# Side-chain recognition between a minibinder and a bacterial PTS EIIB protein

The target was a bacterial PTS EIIB type-4 domain-containing protein: MIKSLRIDSRLIHGQIVEGWLKFIMADEVLIIDDFIRESPFEKKILRFALPPEIDLEVLSITEAAARWTEISASSKRFFILLQSVDMLSRFYGCLLGSRPPLPPLPPVNLGLINFMDSKTLLTKAVYLDEREREQIKVLIESDVEIYAQALPSNEKISIAALLEGGNVKAPGNTDE

The starting design was a minibinder of 67 residues: GMSREEMMIQRLRRISAFIRQKAKKRIKENGGGDEEAQEKFEEKMEEVLDEIEEEIRRLERLLEEEE

In silico complex, binder last:
């Protein structure tokens, strides 16, 4: 079962290890990332950063989609991490393209997205550029729940509410 | 925007800092316990941290070549 799916540019850090993994009683961390999947070095350091009792898998987008039904139905408690909105958008596209239909995305936590050029603050520790905001709007329009929650003790903040409150809309995204 | 190399360097520095913090907590909790197990942990930690520093230097060299 998927206990949480989070976008986090840092992947493994204190909020994850001391907060989320303990809160959900995670059995496994699953990282969906095409680049890390091909890096024995990055897998090694991520493994060392995690507690030994928690399993780690790194899957490509296509591997994760191929196993999505299994992962969703598993008795294991999965904590899923992706580095970026773009990686999530690409993964979602892979799920939609699959036949027979795959289980939908669970609620998505925009946990931490670092500041970079052209990004502007959306909420605490979450910076997005215009492209990422558009990708998130598409996901929301597709009934994917997206929220921001840094720690389990924090209140969930609806991303849909934040994007509408900003008065800025991406071109072509008015859908009735 | 930030290149892939710059993003990777940033992430590697942050995870290196997290690993050092985790090691300090484990040493404090072990408080003079099994010295052999503590030495093996510290040796493994230094190996991992050295590998991270080597990768950072490799990425920094790639960035310099792009200029």
């Amino acid at each position: 079962m998927i206990k949480s799916l989070r976008i986090d540019s840092r992947l493994i850090h204190g909020q994850i290890v001391e907060g989320w993994l303990k809160f959900i009683m995670a059995d496994e961390v699953l990282i969906i990332d095409d680049f890390i999947r091909e890096s024995p070095f990055e897998k090694k350091i991520l493994r060392f950063a995690l507690p030994p009792e928690i399993d780690l898998e790194v899957l490509s987008i296509t591997e994760a989609a191929a196993r999505w039904t299994e992962i969703s139905a598993s008795s294991k408690r999965f904590f899923i991490l992706l580095q970026s909105v773009d990686m999530l958008s690409r993964f979602y596209g892979c799920l939609l393209g699959s036949r027979p239909p795959l289980p939908p995305l669970p609620p998505v936590n925009l946990g931490l997205i670092n500041f970079m050029d052209s990004k502007t603050l959306l909420t605490k520790a979450v910076y997005l550029d215009e492209r990422e905001r558009e990708q998130i709007k598409v996901l929301i329009e597709s009934d994917v729940e997206i929220y921001a929650q840094a720690l389990p003790s924090n209140e969930k903040i609806s991303i849909a509410a934040l994007l509408e409150g900003g008065n800025v809309k991406a071109p072509g995204n008015t859908d009735e | 925007g930030m290149s892939r190399e710059e993003m990777m360097i940033q992430r590697l520095r942050r995870i290196s800092a997290f690993i050092r913090q985790k090691a300090k907590k484990r040493i404090k909790e072990n408080g003079g316990g099994d010295e052999e197990a503590q030495e093996k942990f510290e040796e493994k930690m230094e190996e991992v941290l050295d590998e991270i520093e080597e990768e950072i230097r490799r990425l920094e060299r790639l960035l310099e070549e792009e200029e």

The site centred on a helical stretch of the target, where nonpolar Phe41, Ile45, Phe48 and Ala49 lay beside charged Glu42 and Lys44. Both binder helices rested against it, and the first also reached the target segment from Arg10 to Glu18 and a loop bearing Asn114 and Met116.

All structures and effects described here were predicted by a structural model and have not been verified by experiment. Each variant was made from, and compared with, the best design up to that point, called the template.

## Along the target helix, from Phe41 to Ala49

The swap Met8→Gln replaced a methionine on the binder's first helix that only grazed target Glu42. The result was a predicted gain in binding, and the variant became the template. Gln8 formed a hydrogen bond to Glu42, suggesting that an amide suited this carboxylate better than a thioether did. Packing also increased elsewhere, although binder Arg11 lost its hydrogen bond to target Gln83.

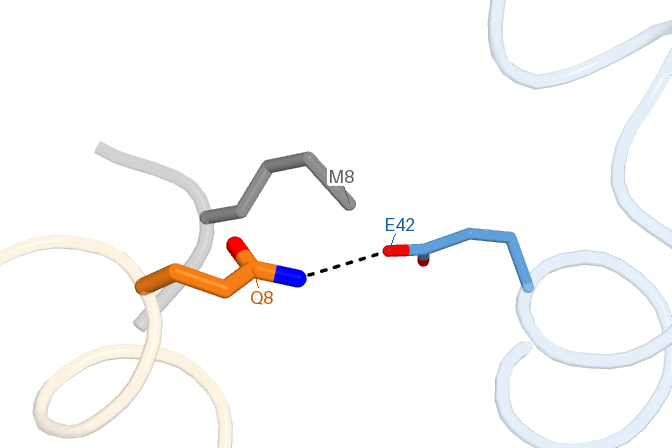
Met8→Gln beside target Glu42, with the old side chain in gray, the new one in orange and the target in blue. Only one of the repeated predictions is pictured each time, with dashes for its possible hydrogen bonds; some don't hold up in repeat predictions, and the text doesn't count them.

On the binder's second helix, Val48→Leu enlarged a side chain lying against target Lys44, Ile45 and Phe48. This was predicted to diminish binding. Leucine kept the same partners, but binder Leu12 and Glu51 lost contact with target Phe41, and Glu51 no longer packed against target Lys44. The added bulk may have disturbed the neighbouring fit in this template.

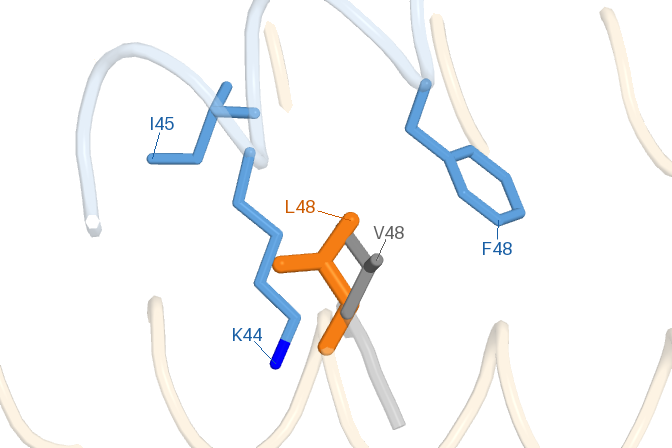
Val48→Leu with target Lys44, Ile45 and Phe48.

One turn along, Ile52→Met exchanged a branched side chain touching target Phe41 and Ile45 for a flexible, unbranched one. A large predicted loss followed. The binder could no longer be placed reliably on the target, leaving no contacts to explain so strong a response.

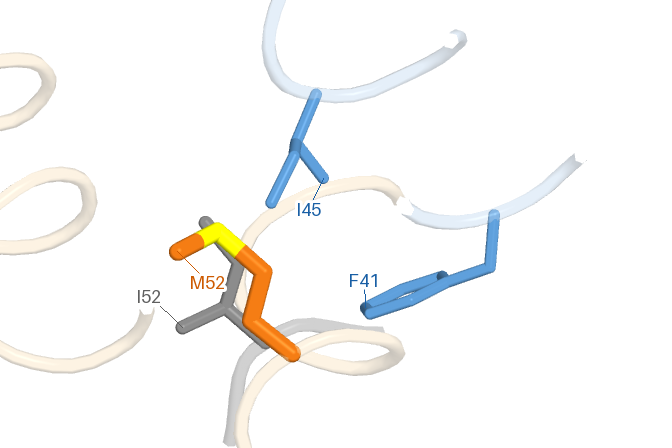
Ile52→Met with target Phe41 and Ile45.

Ile15→Lys put a charge on the first helix, where isoleucine had met target Ile45 and Ala49. The swap was predicted to diminish binding sharply, and no dependable arrangement of the complex emerged. A likely cause was the cost of stripping water from an ammonium group in nonpolar surroundings.

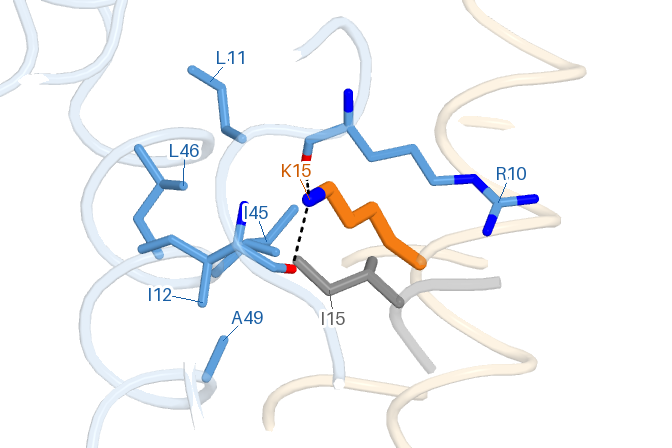
Ile15→Lys among target Arg10, Leu11, Ile12, Ile45, Leu46 and Ala49.

The binder's own Phe41 leaned on target Phe48, and Phe41→Glu replaced its ring with a carboxylate. Predicted binding was essentially unchanged, and the template was retained. Glutamate found no lasting partner, and binder Glu51 slipped off target Phe41. The ring seemed dispensable, perhaps because binder Ile19, Met45 and Val48 also covered target Phe48.

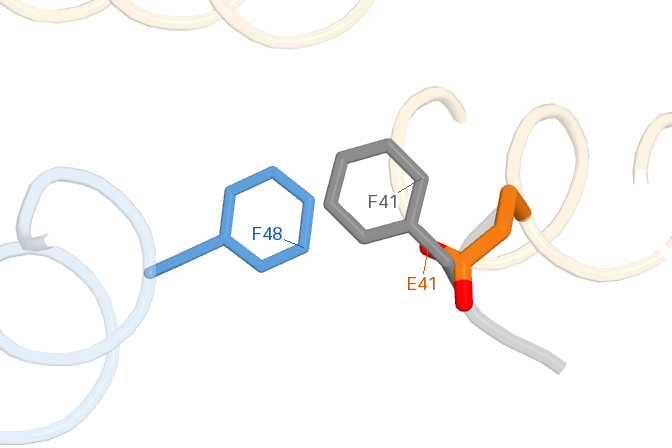
The binder swap Phe41→Glu beside target Phe48.

## Across both binder helices

Arg11→Phe + Phe41→Tyr + Val48→Leu altered both helices together. Arg11 had formed a salt bridge with target Glu42, while the other two residues had touched target Phe48, with Val48 also meeting target Lys44 and Ile45. The combination brought a large predicted gain, and all three swaps passed into the template.

Phe11 settled against target Leu11 and Leu46, while Tyr41 and Leu48 kept their predecessors' partners. Binder Arg4 gained contact with target Phe35, and binder Phe18 with target Ile12, though some packing elsewhere was lost. Covering leucines with a ring plausibly repaid more than the salt bridge had, since charged groups must give up water to pair. No variant isolated that swap, however, so the credit belonged to the set, which included a leucine that had been unfavourable alone.

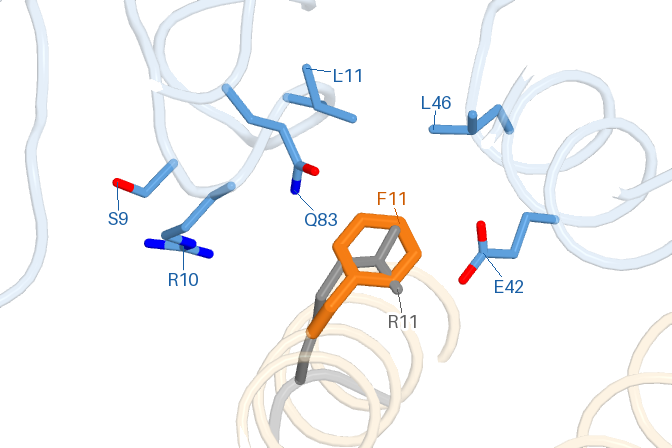
Arg11→Phe among target Ser9, Arg10, Leu11, Glu42, Leu46 and Gln83.

In Leu12→Glu + Phe18→Asn + Lys25→Arg, the outgoing leucine had brushed target Phe41 and Ile45, and the lysine had paired with target Glu18. The phenylalanine had spanned target Ile12, His13, Gly14, Val17 and Ala49. The predicted loss was large, and the binder's position became uncertain. A small, polar asparagine probably could not replace so broad a contact, though the other swaps may have contributed.

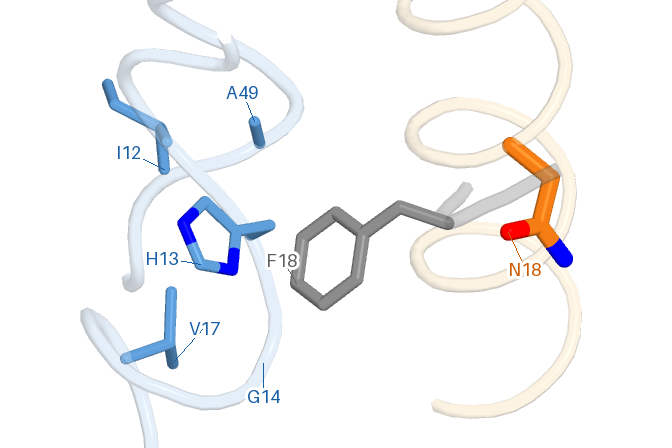
Phe18→Asn with target Ile12, His13, Gly14, Val17 and Ala49.

Arg4→Gly + Gln10→Val + Phe11→Val shortened three side chains of the first helix. Arg4 had rested on target Phe35, Gln10 had skimmed target Asn114, and Phe11 had covered target Leu11 and Leu46. Together the swaps were predicted to diminish binding greatly, and the model settled on no clear complex. Lost surface was one possible cause; another was that glycine and valine both favour helices poorly.

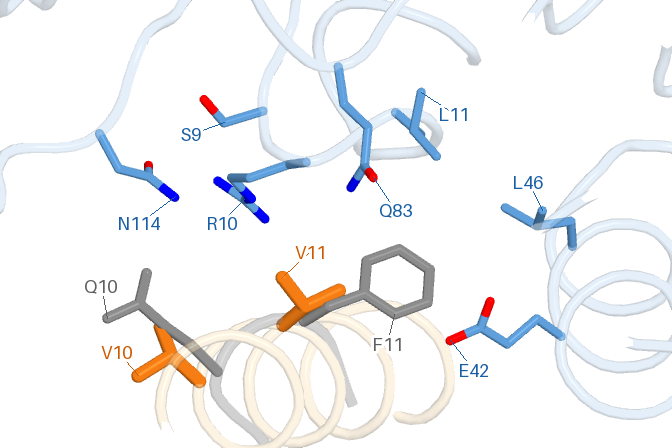
Phe11→Val and Gln10→Val overlaid on the template's pose, near target Arg10, Leu11, Leu46 and Asn114.

Aromatic rings entered at three binder positions in Arg4→Phe + Lys22→Phe + Ile52→Tyr. The arginine had touched target Phe35, the lysine had hydrogen-bonded to the target backbone at Phe48 and Ala49, and the isoleucine had met target Phe41 and Ile45. This variant showed a large predicted loss, with no trustworthy placement. Phenylalanine could not supply the lysine's hydrogen bonds and tyrosine may have crowded its site, but these effects could not be separated.

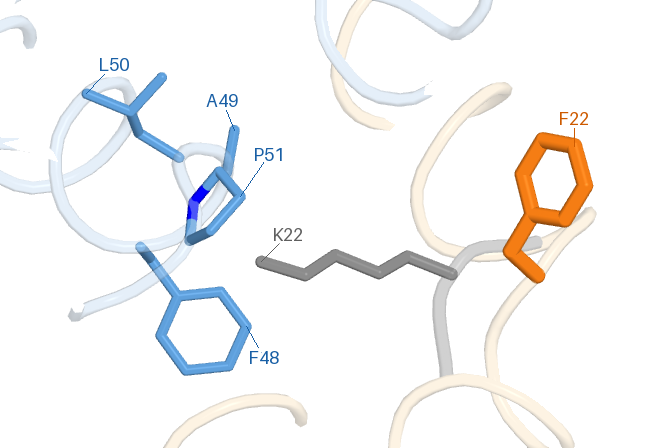
Lys22→Phe overlaid on the template's pose, near target Phe48, Ala49, Leu50 and Pro51.

## The nonpolar centre and its polar rim

Ile15→Lys was tried in the current template, where the isoleucine still lay against target Ile45 and Ala49. It was predicted to diminish binding severely. This time the lysine could be located, touching Ile45 and donating hydrogen bonds to the target backbone at Arg10 and Ile12, while binder Arg4 left target Phe35. Neutral backbone partners apparently did not compensate for burying a charge.

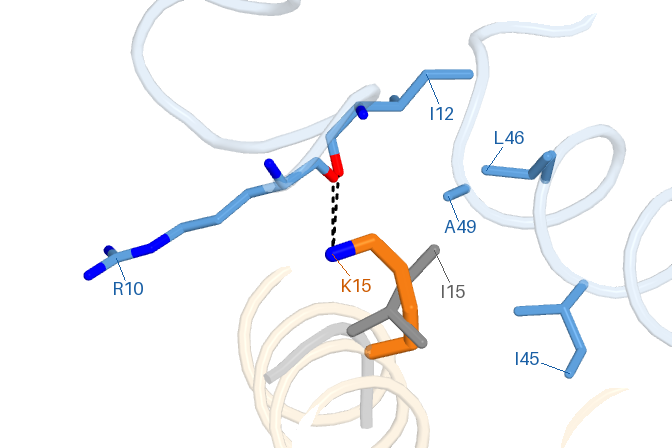
Ile15→Lys with target Arg10, Ile12, Ile45, Leu46 and Ala49.

Gln8→Ala trimmed a binder residue that by now made only marginal contact with target Glu42. The outcome was a predicted loss. Alanine had no consistent contact with the target, and binder Phe11 parted from target Leu11. Glutamine may therefore have helped to seat the nearby ring as well as offering Glu42 a polar partner.

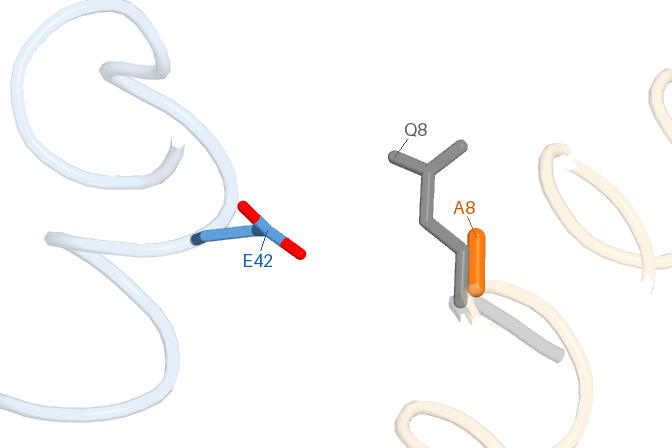
Gln8→Ala beside target Glu42.

With Leu48→Phe, a ring replaced the binder leucine that sat against target Lys44, Ile45 and Phe48. A large predicted loss resulted, and the bound arrangement was left unresolved. A space that had accommodated valine and leucine was probably too tight for a rigid aromatic group.

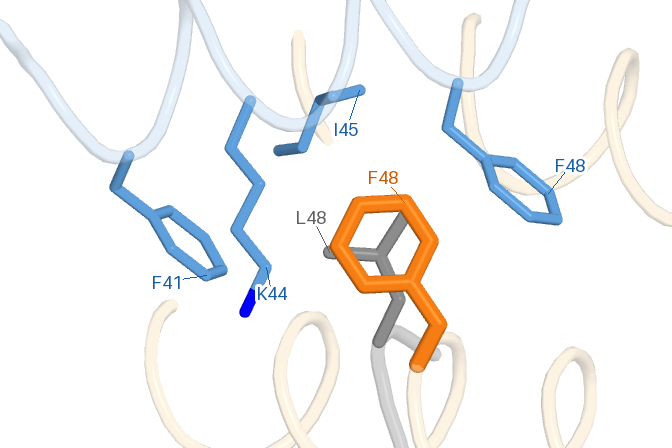
The binder swap Leu48→Phe with target Phe41, Lys44, Ile45 and Phe48.

Arg14→Gln removed the charge from a binder residue that lay along target Arg10 and hydrogen-bonded to target Asn114. The swap was predicted to boost binding and was carried into the template. Glutamine preserved both contacts, while binder Gln10 gained a hydrogen bond to the backbone of target Phe115 and binder Phe11 reached target Arg10. Relief of repulsion between the two arginines likely let this edge fit more closely.

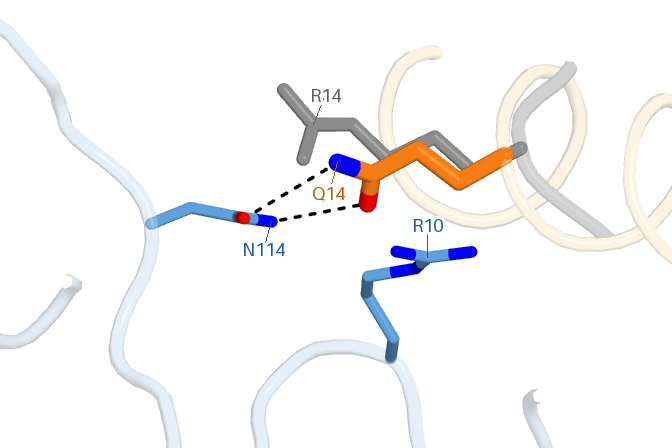
Arg14→Gln with target Arg10 and Asn114.

With Gln14 now beside it, the binder isoleucine touching target Ile45 and Ala49 again underwent Ile15→Lys. The predicted loss was once more large. Lysine touched Ile45 and bonded to the target backbone at Arg10 and Ile12, but binder Gln10 lost its hydrogen bonds to target Asn114 and Phe115, and Phe11 withdrew from target Arg10. Removing the adjacent positive charge had not rescued lysine, which pointed to the nonpolar site itself as the obstacle.

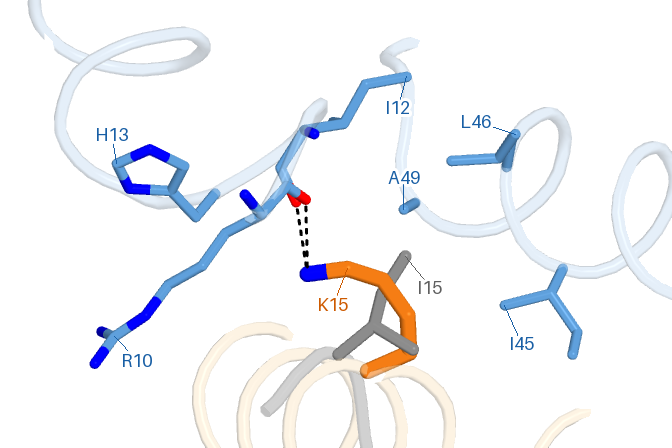
Ile15→Lys among target Arg10, Ile12, His13, Ile45, Leu46 and Ala49.

## Around target Phe41, Lys44 and Ile45

Gln14→Lys + Tyr41→Ile + Glu51→Arg made the binder more positive. Gln14 had contacted target Arg10 and Asn114, Tyr41 had touched target Phe48, and Glu51 had lain on target Phe41 while forming a salt bridge with target Lys44. The set was predicted to diminish binding steeply and yielded no well-defined complex. Repulsion was a reasonable inference, because two of the swaps placed positive charges near positive target residues.

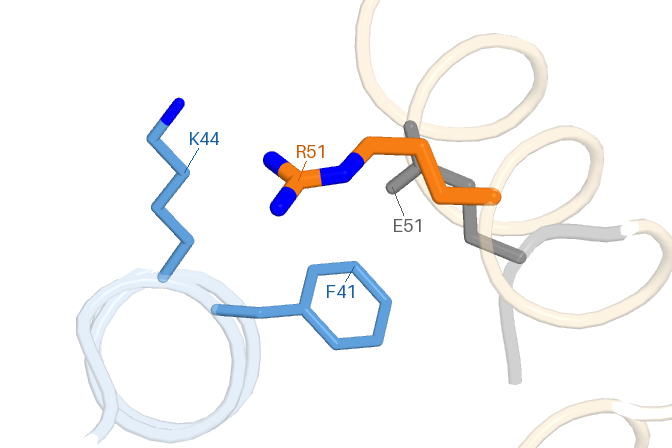
Glu51→Arg with target Phe41 and Lys44.

Ile15→Arg + Phe18→Leu + Ile52→Met changed three nonpolar binder residues. The isoleucines had shared target Ile45, with Ile15 also meeting target Ala49 and Ile52 target Phe41, while Phe18 had covered the patch around target Gly14 and Val17. There was a large predicted loss, and the binder could not be positioned with confidence. The lysine variants cast suspicion on the charge at position 15, although losing the ring at 18 may also have mattered.

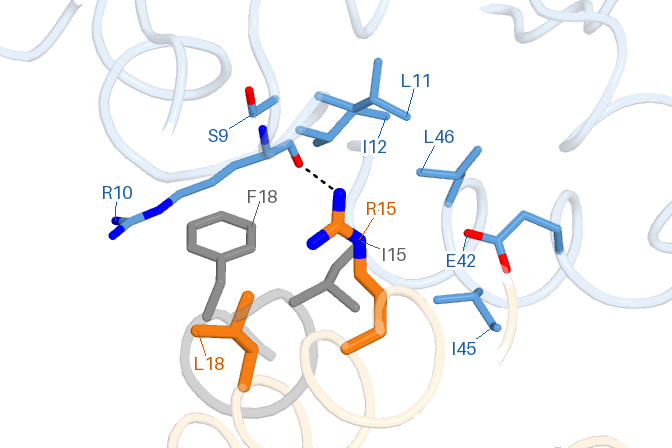
Ile15→Arg and Phe18→Leu, shown with target Arg10, Leu11, Ile12, Ile45 and Leu46.

Ile19→Leu + Leu48→Val + Ile52→Val varied size and branching. Ile19 had touched target Phe48 and Ala49, Leu48 had bridged target Lys44, Ile45 and Phe48, and Ile52 had met target Phe41 and Ile45. These swaps gave a predicted loss. Binder Leu19 and Val52 kept the same partners, but Val48 reached only target Phe48. Some packing was gained elsewhere, while binder Tyr41 left target Phe48 and Gln10 lost its bond to target Phe115. The smaller side chains may have filled the interface less completely.

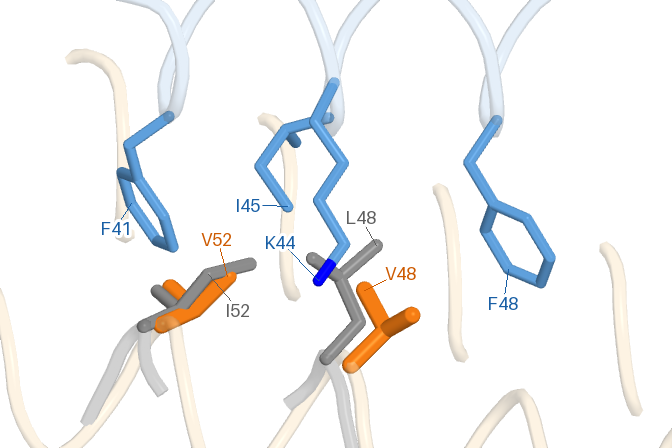
Leu48→Val and Ile52→Val with target Phe41, Lys44, Ile45 and Phe48.

Ile52→Met was then made alone in this template, where isoleucine still contacted target Phe41 and Ile45. Predicted binding stayed about level, and the swap was not adopted. Methionine held both contacts, in contrast to its large predicted loss in the earlier template. The intervening swaps had perhaps made the interface more tolerant of a flexible side chain.

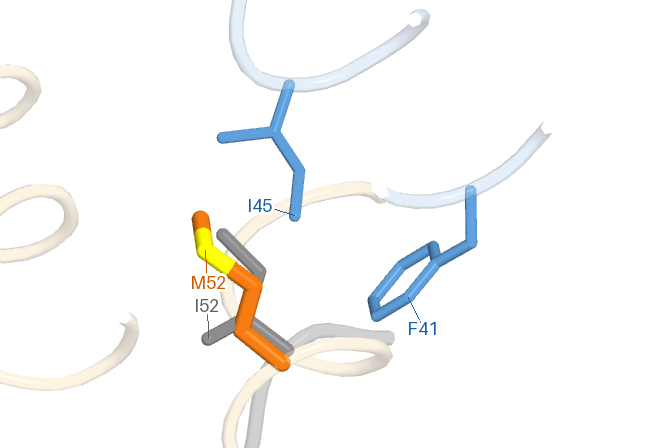
Ile52→Met beside target Phe41 and Ile45.

## The interface as a whole

The best design carried Met8→Gln + Arg11→Phe + Arg14→Gln + Phe41→Tyr + Val48→Leu. Its interface was modelled with confidence, and it showed a large predicted gain over the starting design.

Its sequence was: GMSREEMQIQFLRQISAFIRQKAKKRIKENGGGDEEAQEKYEEKMEELLDEIEEEIRRLERLLEEEE

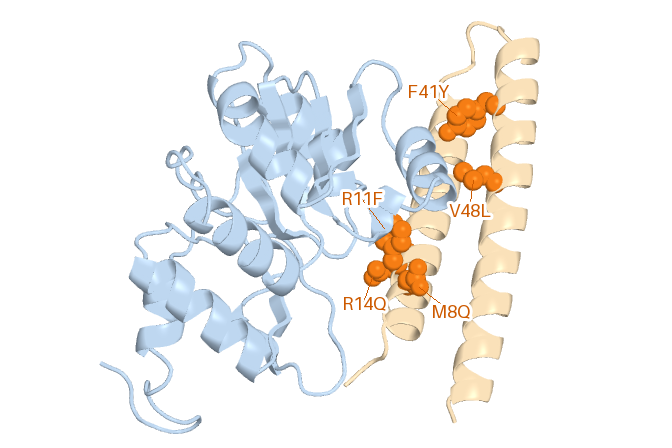
The whole final complex, with the target in pale blue, the binder in pale orange and the side chains that differ from the start as orange spheres.

The predictions favoured a closely fitted nonpolar centre. On the binder's first helix, this meant Ile15 against target Ile45 and Ala49, flanked by Phe11 on target Leu11 and Leu46 and by Phe18 near target Gly14 and Val17, although both rings were tested only in combinations. On the second helix, medium-sized aliphatic side chains at 48 and 52 suited the surface around target Ile45, with leucine at 48 favoured only alongside its companion swaps. Binder Ile19 and Met45 helped to cover target Phe48, while a ring at binder position 41 appeared optional in the template where it alone was removed.

At the rim, the predictions favoured neutral amides at binder positions 8 and 14, facing target Glu42 and Arg10 respectively. The best design also retained Gln10 for the target's Asn114 loop, Lys22 for the target backbone and Glu51 for target Lys44. The clearest things to avoid were a positive charge at binder position 15, an aromatic ring at 48, truncation at 8 and a like charge beside target Arg10. Even conservative swaps at 48 and 52 had to be judged in the template that carried them.